The target is a bacterial plasmid stabilization protein: MKFIIRSTARQDILNQFIYLIDQGVPNVASRFVDAVDETISRLTKQPNIGMPKKLKNPRLQGIRKWPVKGFEVVWIYYLVTKDALRVIRVLHGKRDINRILDSERD

The starting design is an 86-residue minibinder: DEDEDEDDELEFEEEDDEDEEDEAEAYKELIALVLELIQELEDSGNSSWASKMSKALKIIPKYTKNIKRIRFFLNIMIGVALELLQ

This is the structural model for those sequences.
């Protein structure tokens, strides 16, 4: 199965990386990127391991979430299509996830 | 058993002693592209993102030597830059 990281999720990943650098832990920032890559690879092989999340947004029906390995406060929100795993967002778990995802445009 | 299988094998293709010259050349091409996109972001007024990407580009190679991981992140930066520039 191939994967697609859509633009907003790419921004999420890069913003989290920069946040960690700004906190003075660039080694942790580098490990976060590795962990995202590894976790997405795992999800492409086992797309059904993620927890289903119920949302009001019909465009995201079937969305699942799975934590970033080693950074479990950060969650990957993804859809599985016929041919691809689509990474929708990569969000810190303390954010208002339902509000963010219910307003999501794609 | 073997959920450890096929796409992990793609992640582990490094074990098959892939041609390092091809990897190094692809890496250099991505670096050059990211540097160009950073300049275009500056020129278009996207200075905040240009600064973020410049910082990321300087830091990530210092903390990982896995070229496939670095390329993954370079492609993330390229994707963000291309979206911002359209």
């Amino acid at each position: 199965m191939k994967f697609i990281i859509r633009s907003t999720a790419r921004q999420d990943i890069l913003n989290q990386f920069i946040y960690l650098i700004d906190q003075g832990v660039p080694n942790v920032a580098s490990r976060f990127v590795d962990a995202v890559d590894e976790t997405i690879s795992r999800l492409t092989k086992q797309p059904n391991i993620g927890m289903p999340k119920k949302l009001k947004n019909p465009r995201l029906q079937g969305i699942r979430k799975w934590p970033v390995k080693g950074f479990e406060v950060v969650w990957i929100y993804y859809l599985v299509t016929k041919d691809a795993l689509r990474v929708i967002r990569v969000l810190h778990g303390k954010r208002d996830i339902n509000r963010i995802l219910d307003s999501e445009r794609d | 058993d073997e959920d450890e299988d096929e796409d992990d094998e793609l992640e582990f293709e490094e074990e098959d002693d892939e041609d390092e010259e091809d990897e190094a050349e692809a890496y250099k091409e991505l670096i050059a592209l990211v540097l160009e996109l950073i300049q275009e972001l500056e020129d278009s007024g996207n200075s905040s993102w240009a600064s973020k990407m410049s910082k990321a580009l300087k830091i990530i190679p210092k903390y990982t030597k896995n070229i496939k991981r670095i390329r993954f992140f370079l492609n993330i930066m390229i994707g963000v830059a291309l979206e911002l520039l359209q």

The site is largely helical. It includes the target's nonpolar I13, L14, F17, I18, I21 and V33, its polar or charged S7, R10, Q11, N15, D22 and D37, and the strand residues F3 and I5. The binder meets it with helices 2 and 3. All structures here are predicted, and the binding outcomes are computed from them, with nothing measured.

Each mutant is made from the working design, the best so far, and compared with it. Changes are always in the binder.

In the model, do D7->E and E83->S tighten or loosen the complex? Loop residue D7 grazes target M1 and T44, and E83, in helix 3, rests on target S7.

They tighten the modelled complex, and both enter the working design. S83 hydrogen-bonds to target S7, while E7 makes no lasting contact. A short hydroxyl side chain plausibly suits the serine opposite, though the changes are not tested apart.

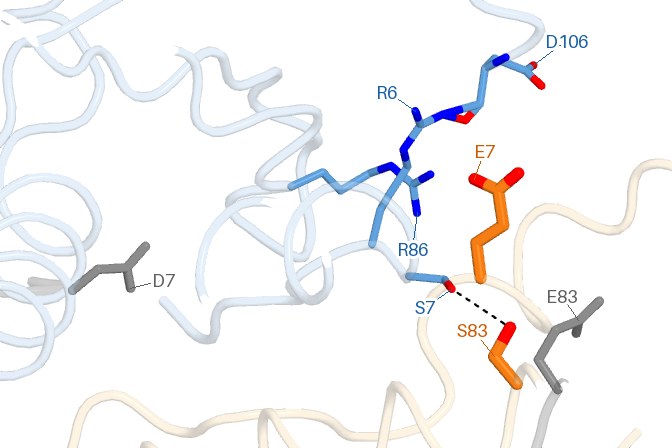
D7->E and E83->S near target R6, S7, R86 and D106, with the old binder overlaid on the new pose; in close-ups, old side chains are gray, new ones orange and target residues blue. Here and below, any dashes link polar atoms that lie close in one sampled model; the text goes by what most predictions agree on, which may be fewer bonds.

What verdict would you give D8->M with G79->Y? Loop residue D8 has no regular partner, and G79, in helix 3, just brushes target R10.

Strongly unfavourable: predicted binding falls sharply. M8 stays off the target, while Y79 lies against target R10. Despite added contacts elsewhere, a ring may be too bulky where glycine left room.

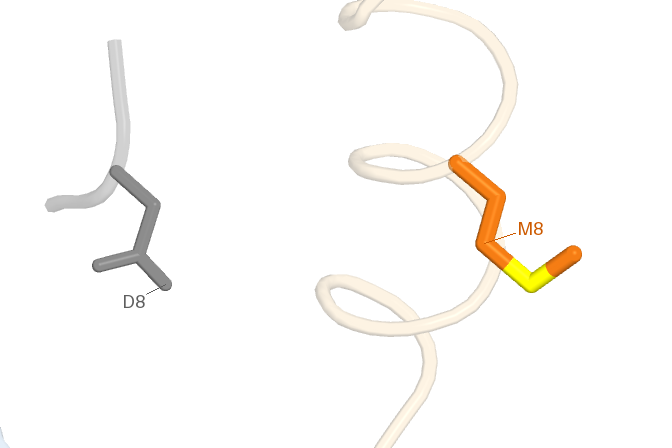
D8->M, with the old binder overlaid on the new pose and no target residue close enough to draw.

Would one anticipate weaker predicted binding from G79->W alone, again replacing the glycine beside target R10?

Yes, much weaker binding is predicted. W79 also presses against target R10. This lone change suggests that a large ring is unwelcome here, perhaps because it crowds the arginine.

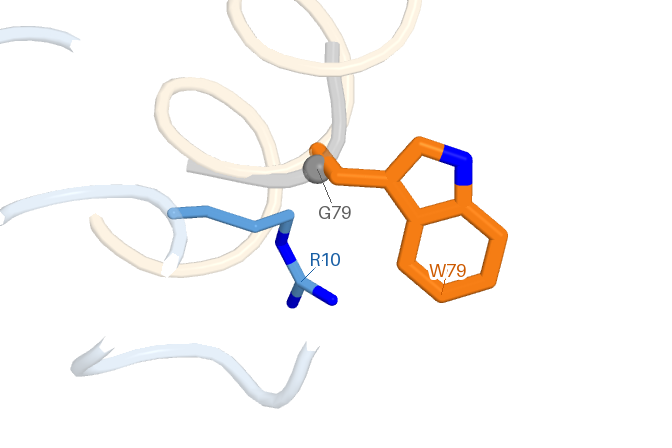
G79->W beside target R10.

Do K52->L and K68->N tighten or loosen the modelled complex? K52, in helix 2, hydrogen-bonds to target N15 and leans on I18. K68, in helix 3, has no regular partner.

They loosen the modelled complex greatly. L52 meets target L14 and I18 but cannot hydrogen-bond to N15, and N68 only skims target D37. Binder M53 also loses target L14, and binder K55 loses target I18. The missing polar bond may matter, but either change could be responsible.

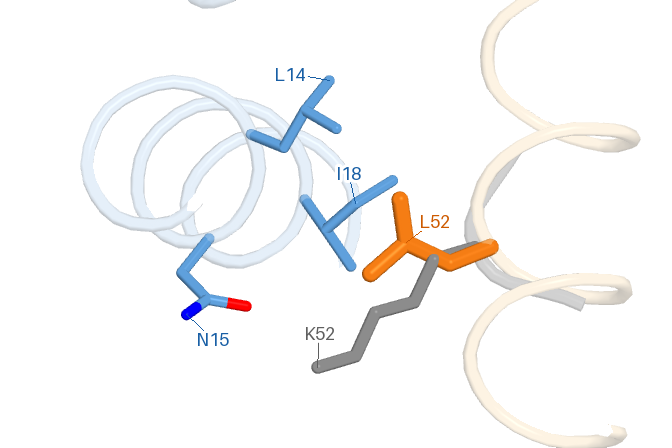
K52->L with target L14, N15 and I18.

How would you judge W49->M? This helix 2 tryptophan covers target Q11, L14 and N15.

Neutral: predicted binding is about level. M49 keeps only target L14, so the ring's contact with the two polar residues seems dispensable.

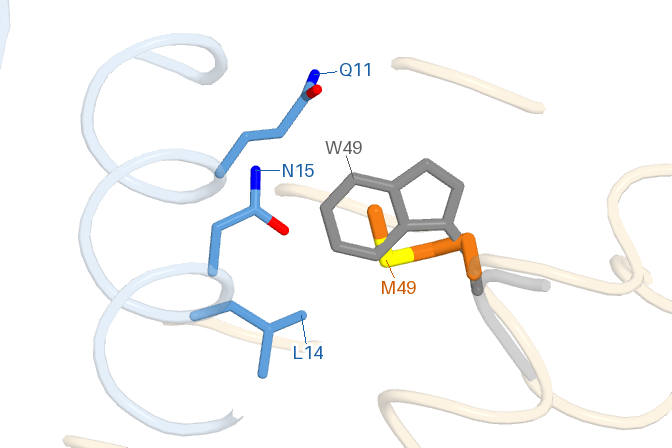
W49->M with target Q11, L14 and N15.

Is weaker binding predicted for E14->L with A56->V? E14 is a loop residue without a regular partner, and A56, in helix 2, sits against target F17.

Yes, weaker binding is predicted. L14 of the binder finds no partner. V56 reaches target F17 and I18, but binder M53 and K55 lose target L14 and I18, respectively. The branched valine may displace its neighbours in a tight spot.

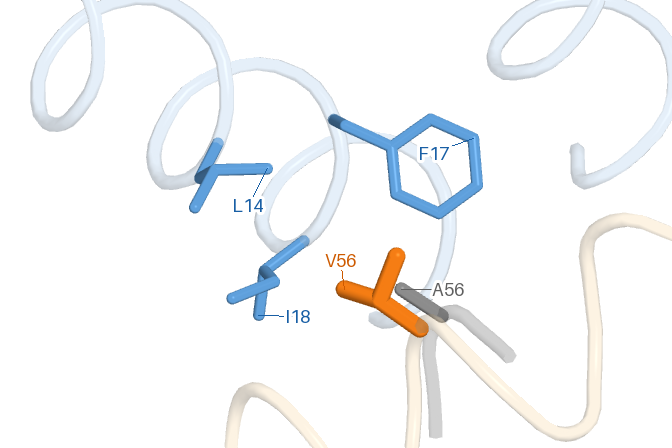
A56->V with target L14, F17 and I18.

What do F12->Y and V80->I do to the modelled complex? Loop residue F12 makes no lasting contact, and V80, in helix 3, touches target R10 and Q11.

They are predicted to tighten it, and both are carried forward. I80 keeps those partners and reaches target L14, which binder M77 gives up. Y12 stays off the target, so the extra carbon at 80, filling nonpolar space, is the likelier cause, though it is not isolated.

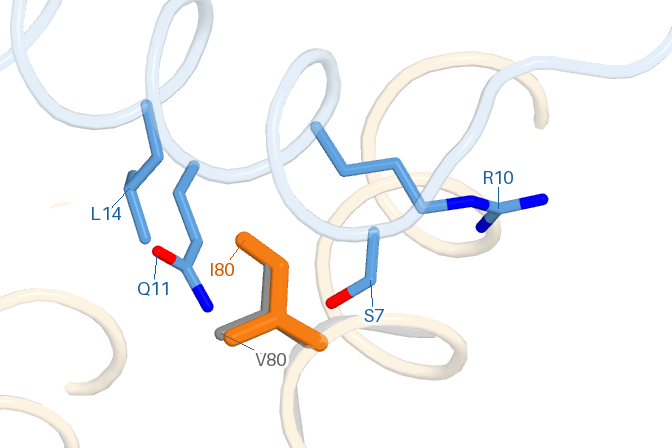
V80->I with target S7, R10, Q11 and L14.

What is your verdict on I76->D with I80->H? In helix 3, I76 lies against target I5, R10 and I13, and I80 against target R10, Q11 and L14.

Strongly unfavourable: predicted binding drops steeply. The model cannot place this binder reliably, so no new contacts can be read. Burying a charge and a polar ring in place of two isoleucines is probably costly.

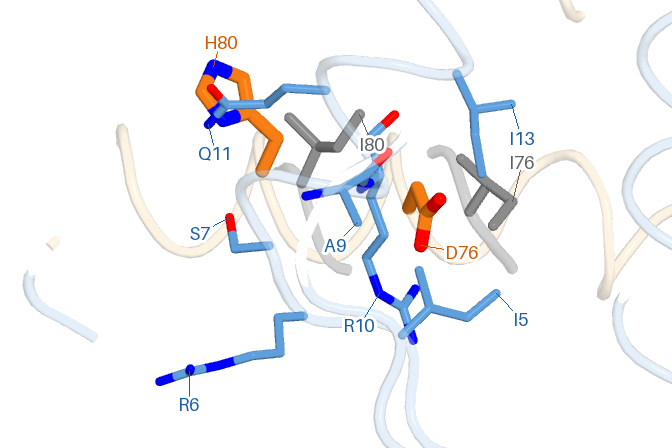
I76->D and I80->H overlaid on the earlier pose, near target I5, R10, Q11 and I13.

Would one anticipate weaker predicted binding from K52->P with I80->L? K52 hydrogen-bonds to target N15 and touches L14 and I18, while I80 meets target R10, Q11 and L14.

Yes, far weaker binding is predicted. P52 keeps only target I18, and L80 loses target L14. Proline tends to disrupt a helix, and leucine may fit less snugly than isoleucine, but their effects cannot be separated.

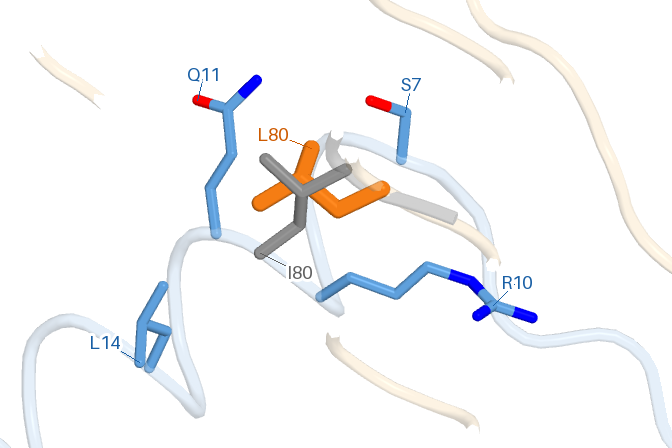
I80->L with target S7, R10, Q11 and L14.

In the model, do D5->L and A56->S tighten or loosen the complex? Loop residue D5 has no regular partner, and A56 sits against target F17.

Neither; the modelled complex is about as tight. L5 stays off the target, and S56 keeps target F17. Serine is close to alanine in size, which probably lets it fit.

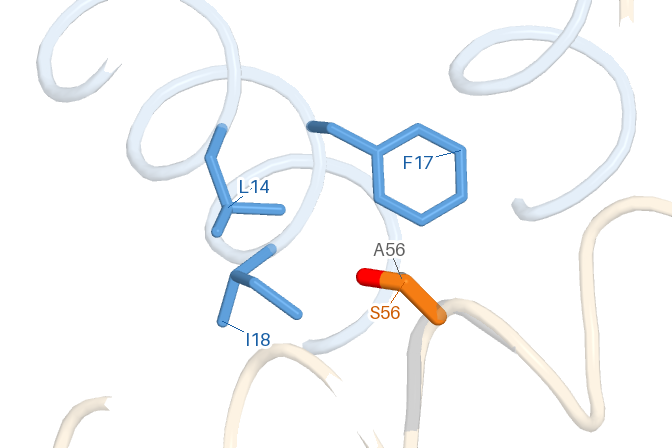
A56->S with target L14, F17 and I18.

How would you rate E14->N, at a loop position with no lasting hold on the target?

Neutral: predicted binding is flat. N14 has no partner either, so this charge seems to matter little.

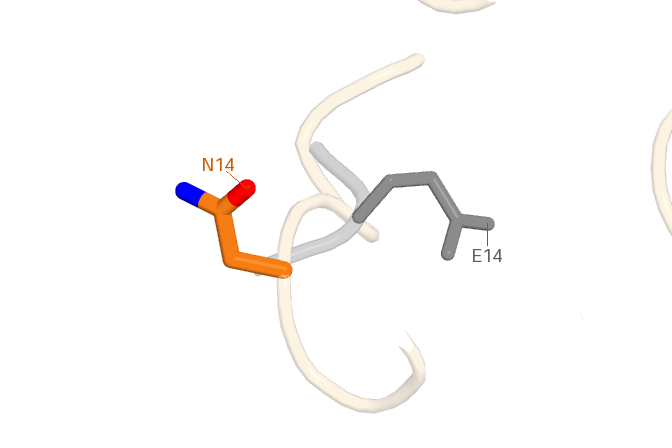
E14->N, with the old binder overlaid on the new pose and no target residue close enough to draw.

Is weaker binding predicted for A56->G with F72->Y? A56 touches target F17, and F72, in helix 3, nestles among target F3, I5, V33, V36 and D37.

Yes, much weaker binding is predicted, and the model finds no trustworthy arrangement for the complex. Glycine may destabilize helix 2, or tyrosine's hydroxyl may fit poorly in a mostly nonpolar pocket, or both.

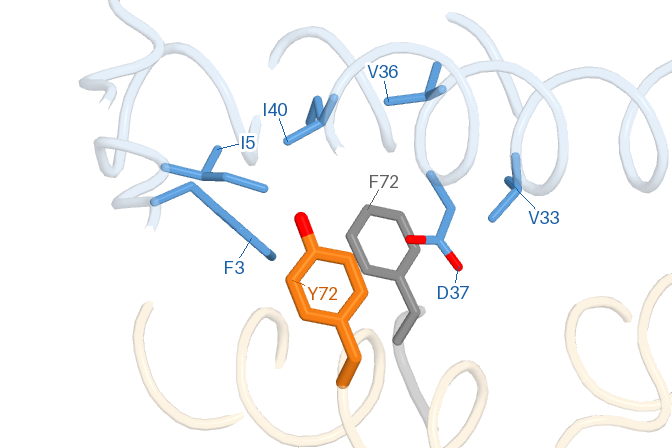
F72->Y overlaid on the earlier pose, among target F3, I5, V33, V36, D37 and I40.

Does E4->N, at another loop position without a regular partner, tighten or loosen the modelled complex?

Neither; the modelled complex is essentially unchanged. N4 likewise stays off the target, which probably explains the indifference.

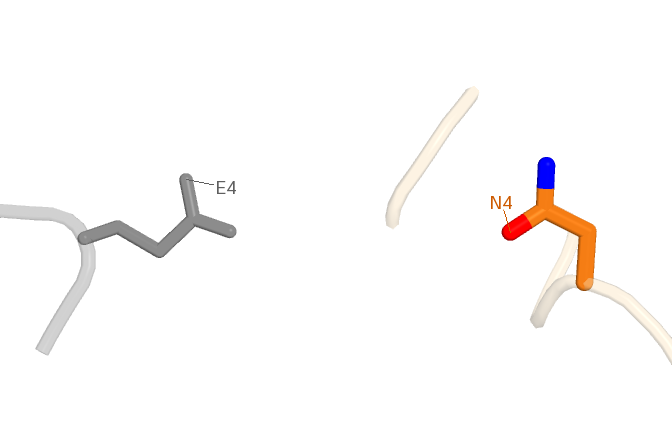
E4->N, with the old binder overlaid on the new pose and no target residue close enough to draw.

What verdict would you give D3->E with W49->Y? Loop residue D3 makes no lasting contact, and W49 covers target Q11, L14 and N15.

Neutral: predicted binding holds about steady. E3 finds no partner, while Y49 touches target Q11 and L14 and hydrogen-bonds to Q11 and N15. These bonds may merely replace bonds to water. Tryptophan, methionine and tyrosine all reach target L14, which may be what counts.

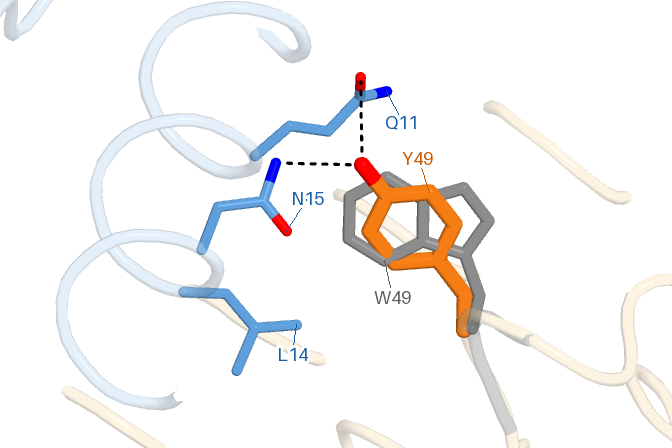
W49->Y with target Q11, L14 and N15.

Would one anticipate weaker predicted binding from D3->Q with F72->S? D3 has no regular partner, and F72 fills the pocket of target F3, I5, V33, V36 and D37.

Yes, weaker binding is predicted. Q3 stays off the target, and S72 only grazes target D37. Binder T64 gains a hydrogen bond to target S30, while binder N75 loses a backbone hydrogen bond with target R10. The emptied pocket is the likely cause.

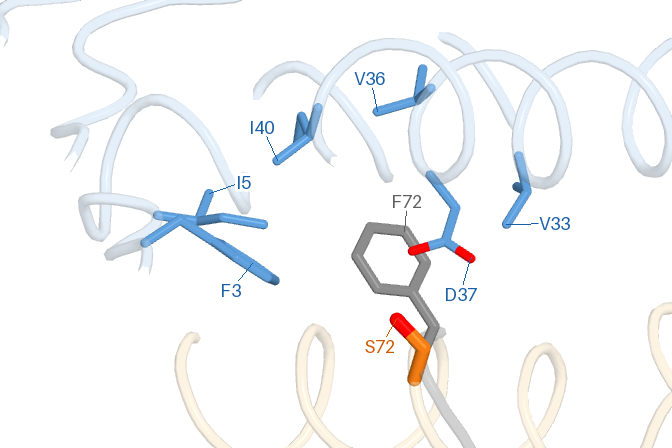
F72->S among target F3, I5, V33, V36, D37 and I40.

In the model, does A56->M, replacing the alanine against target F17, tighten or loosen the complex?

It loosens the modelled complex. M56 reaches target L14 and F17, but binder M53, K55 and I60 lose target L14, I21 and F17, respectively, and other contacts form. With valine also faring worse and serine tolerated, this spot appears to have little spare room.

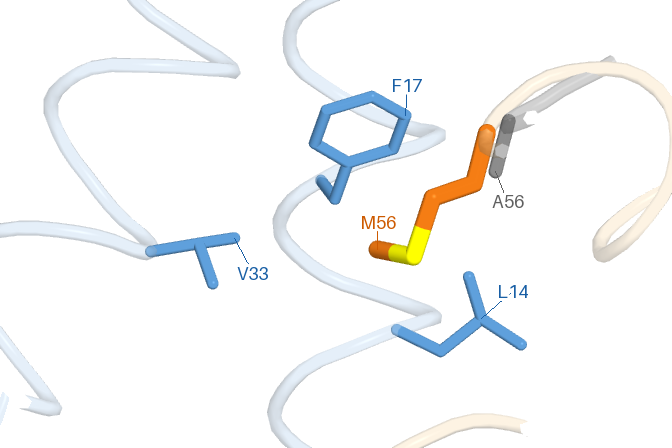
A56->M with target L14, F17 and V33.

How would you judge T64->M? This threonine, in the loop between helices 2 and 3, just brushes target S30.

Favourable: predicted binding rises, and the change joins the working design. M64 settles against target V33. Binder I59 takes over target F17 from binder I60 and also meets target P26, while binder M77 regains target L14. The longer, flexible side chain probably extends the nonpolar interface.

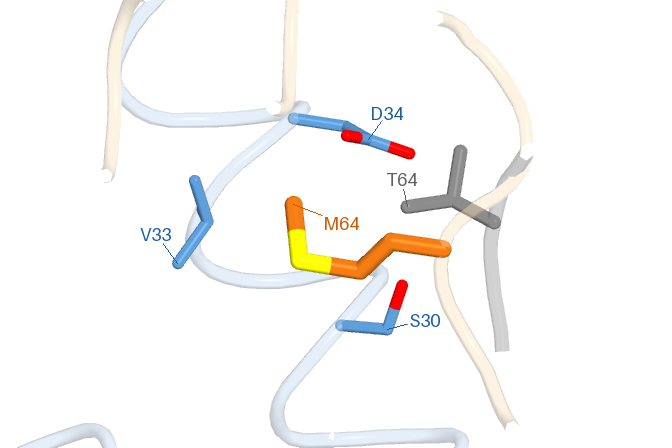
T64->M with target S30, V33 and D34.

Is weaker binding predicted for K52->T with F73->M? K52 hydrogen-bonds to target N15 and leans on I18, and F73, in helix 3, spans target L14, F17 and V33.

Yes, weaker binding is predicted. T52 touches only target L14, M73 keeps target F17 and V33 but not L14, and nearby contacts reshuffle. Losing the hydrogen bond or the broad ring could each explain it.

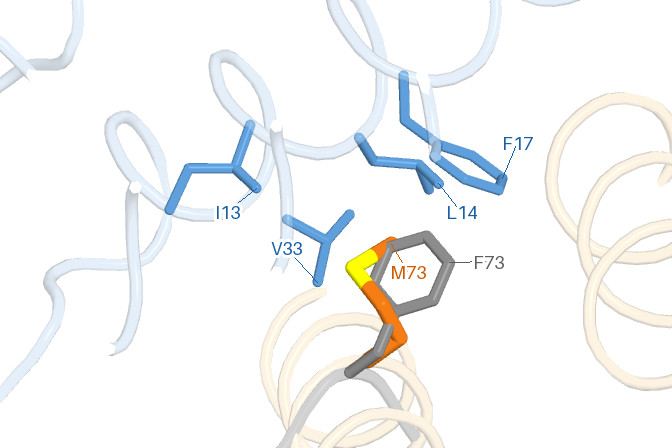
F73->M with target I13, L14, F17 and V33.

The best design overall carries D7->E, F12->Y, T64->M, V80->I and E83->S. Its interface is modelled with confidence, and it is predicted to bind far better than the start: DEDEDEEDELEYEEEDDEDEEDEAEAYKELIALVLELIQELEDSGNSSWASKMSKALKIIPKYMKNIKRIRFFLNIMIGIALSLLQ

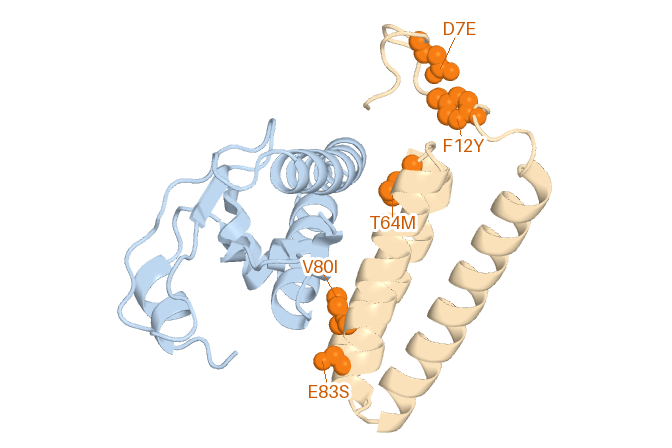
The whole final complex, with the target pale blue, the binder pale orange and side chains that differ from the start as orange spheres.

For this target, the predictions favour a closely fitted nonpolar core. Binder F72 fills the pocket of target F3, I5, V33 and V36, and binder F73 spans target L14, F17 and V33. Isoleucines at 76 and 80 cover the stretch around target R10, I13 and L14, and methionine at 64 adds contact with target V33.

At the rim, the favoured design has serine at 83 bonded to target S7 and lysine at 52 bonded to target N15. Every mutant replacing that lysine fares worse, though each carries a second change. Binder K55 and R69 form salt bridges with target D22 and D37, whose value is untested. Position 49 accepts several large side chains that reach target L14, and the early loop appears to matter little.

The predictions favour keeping alanine or serine at 56 and avoiding large rings at 79. With less certainty, since the changes come in pairs, they argue against polar replacements at 72, 76 and 80, and against proline at 52.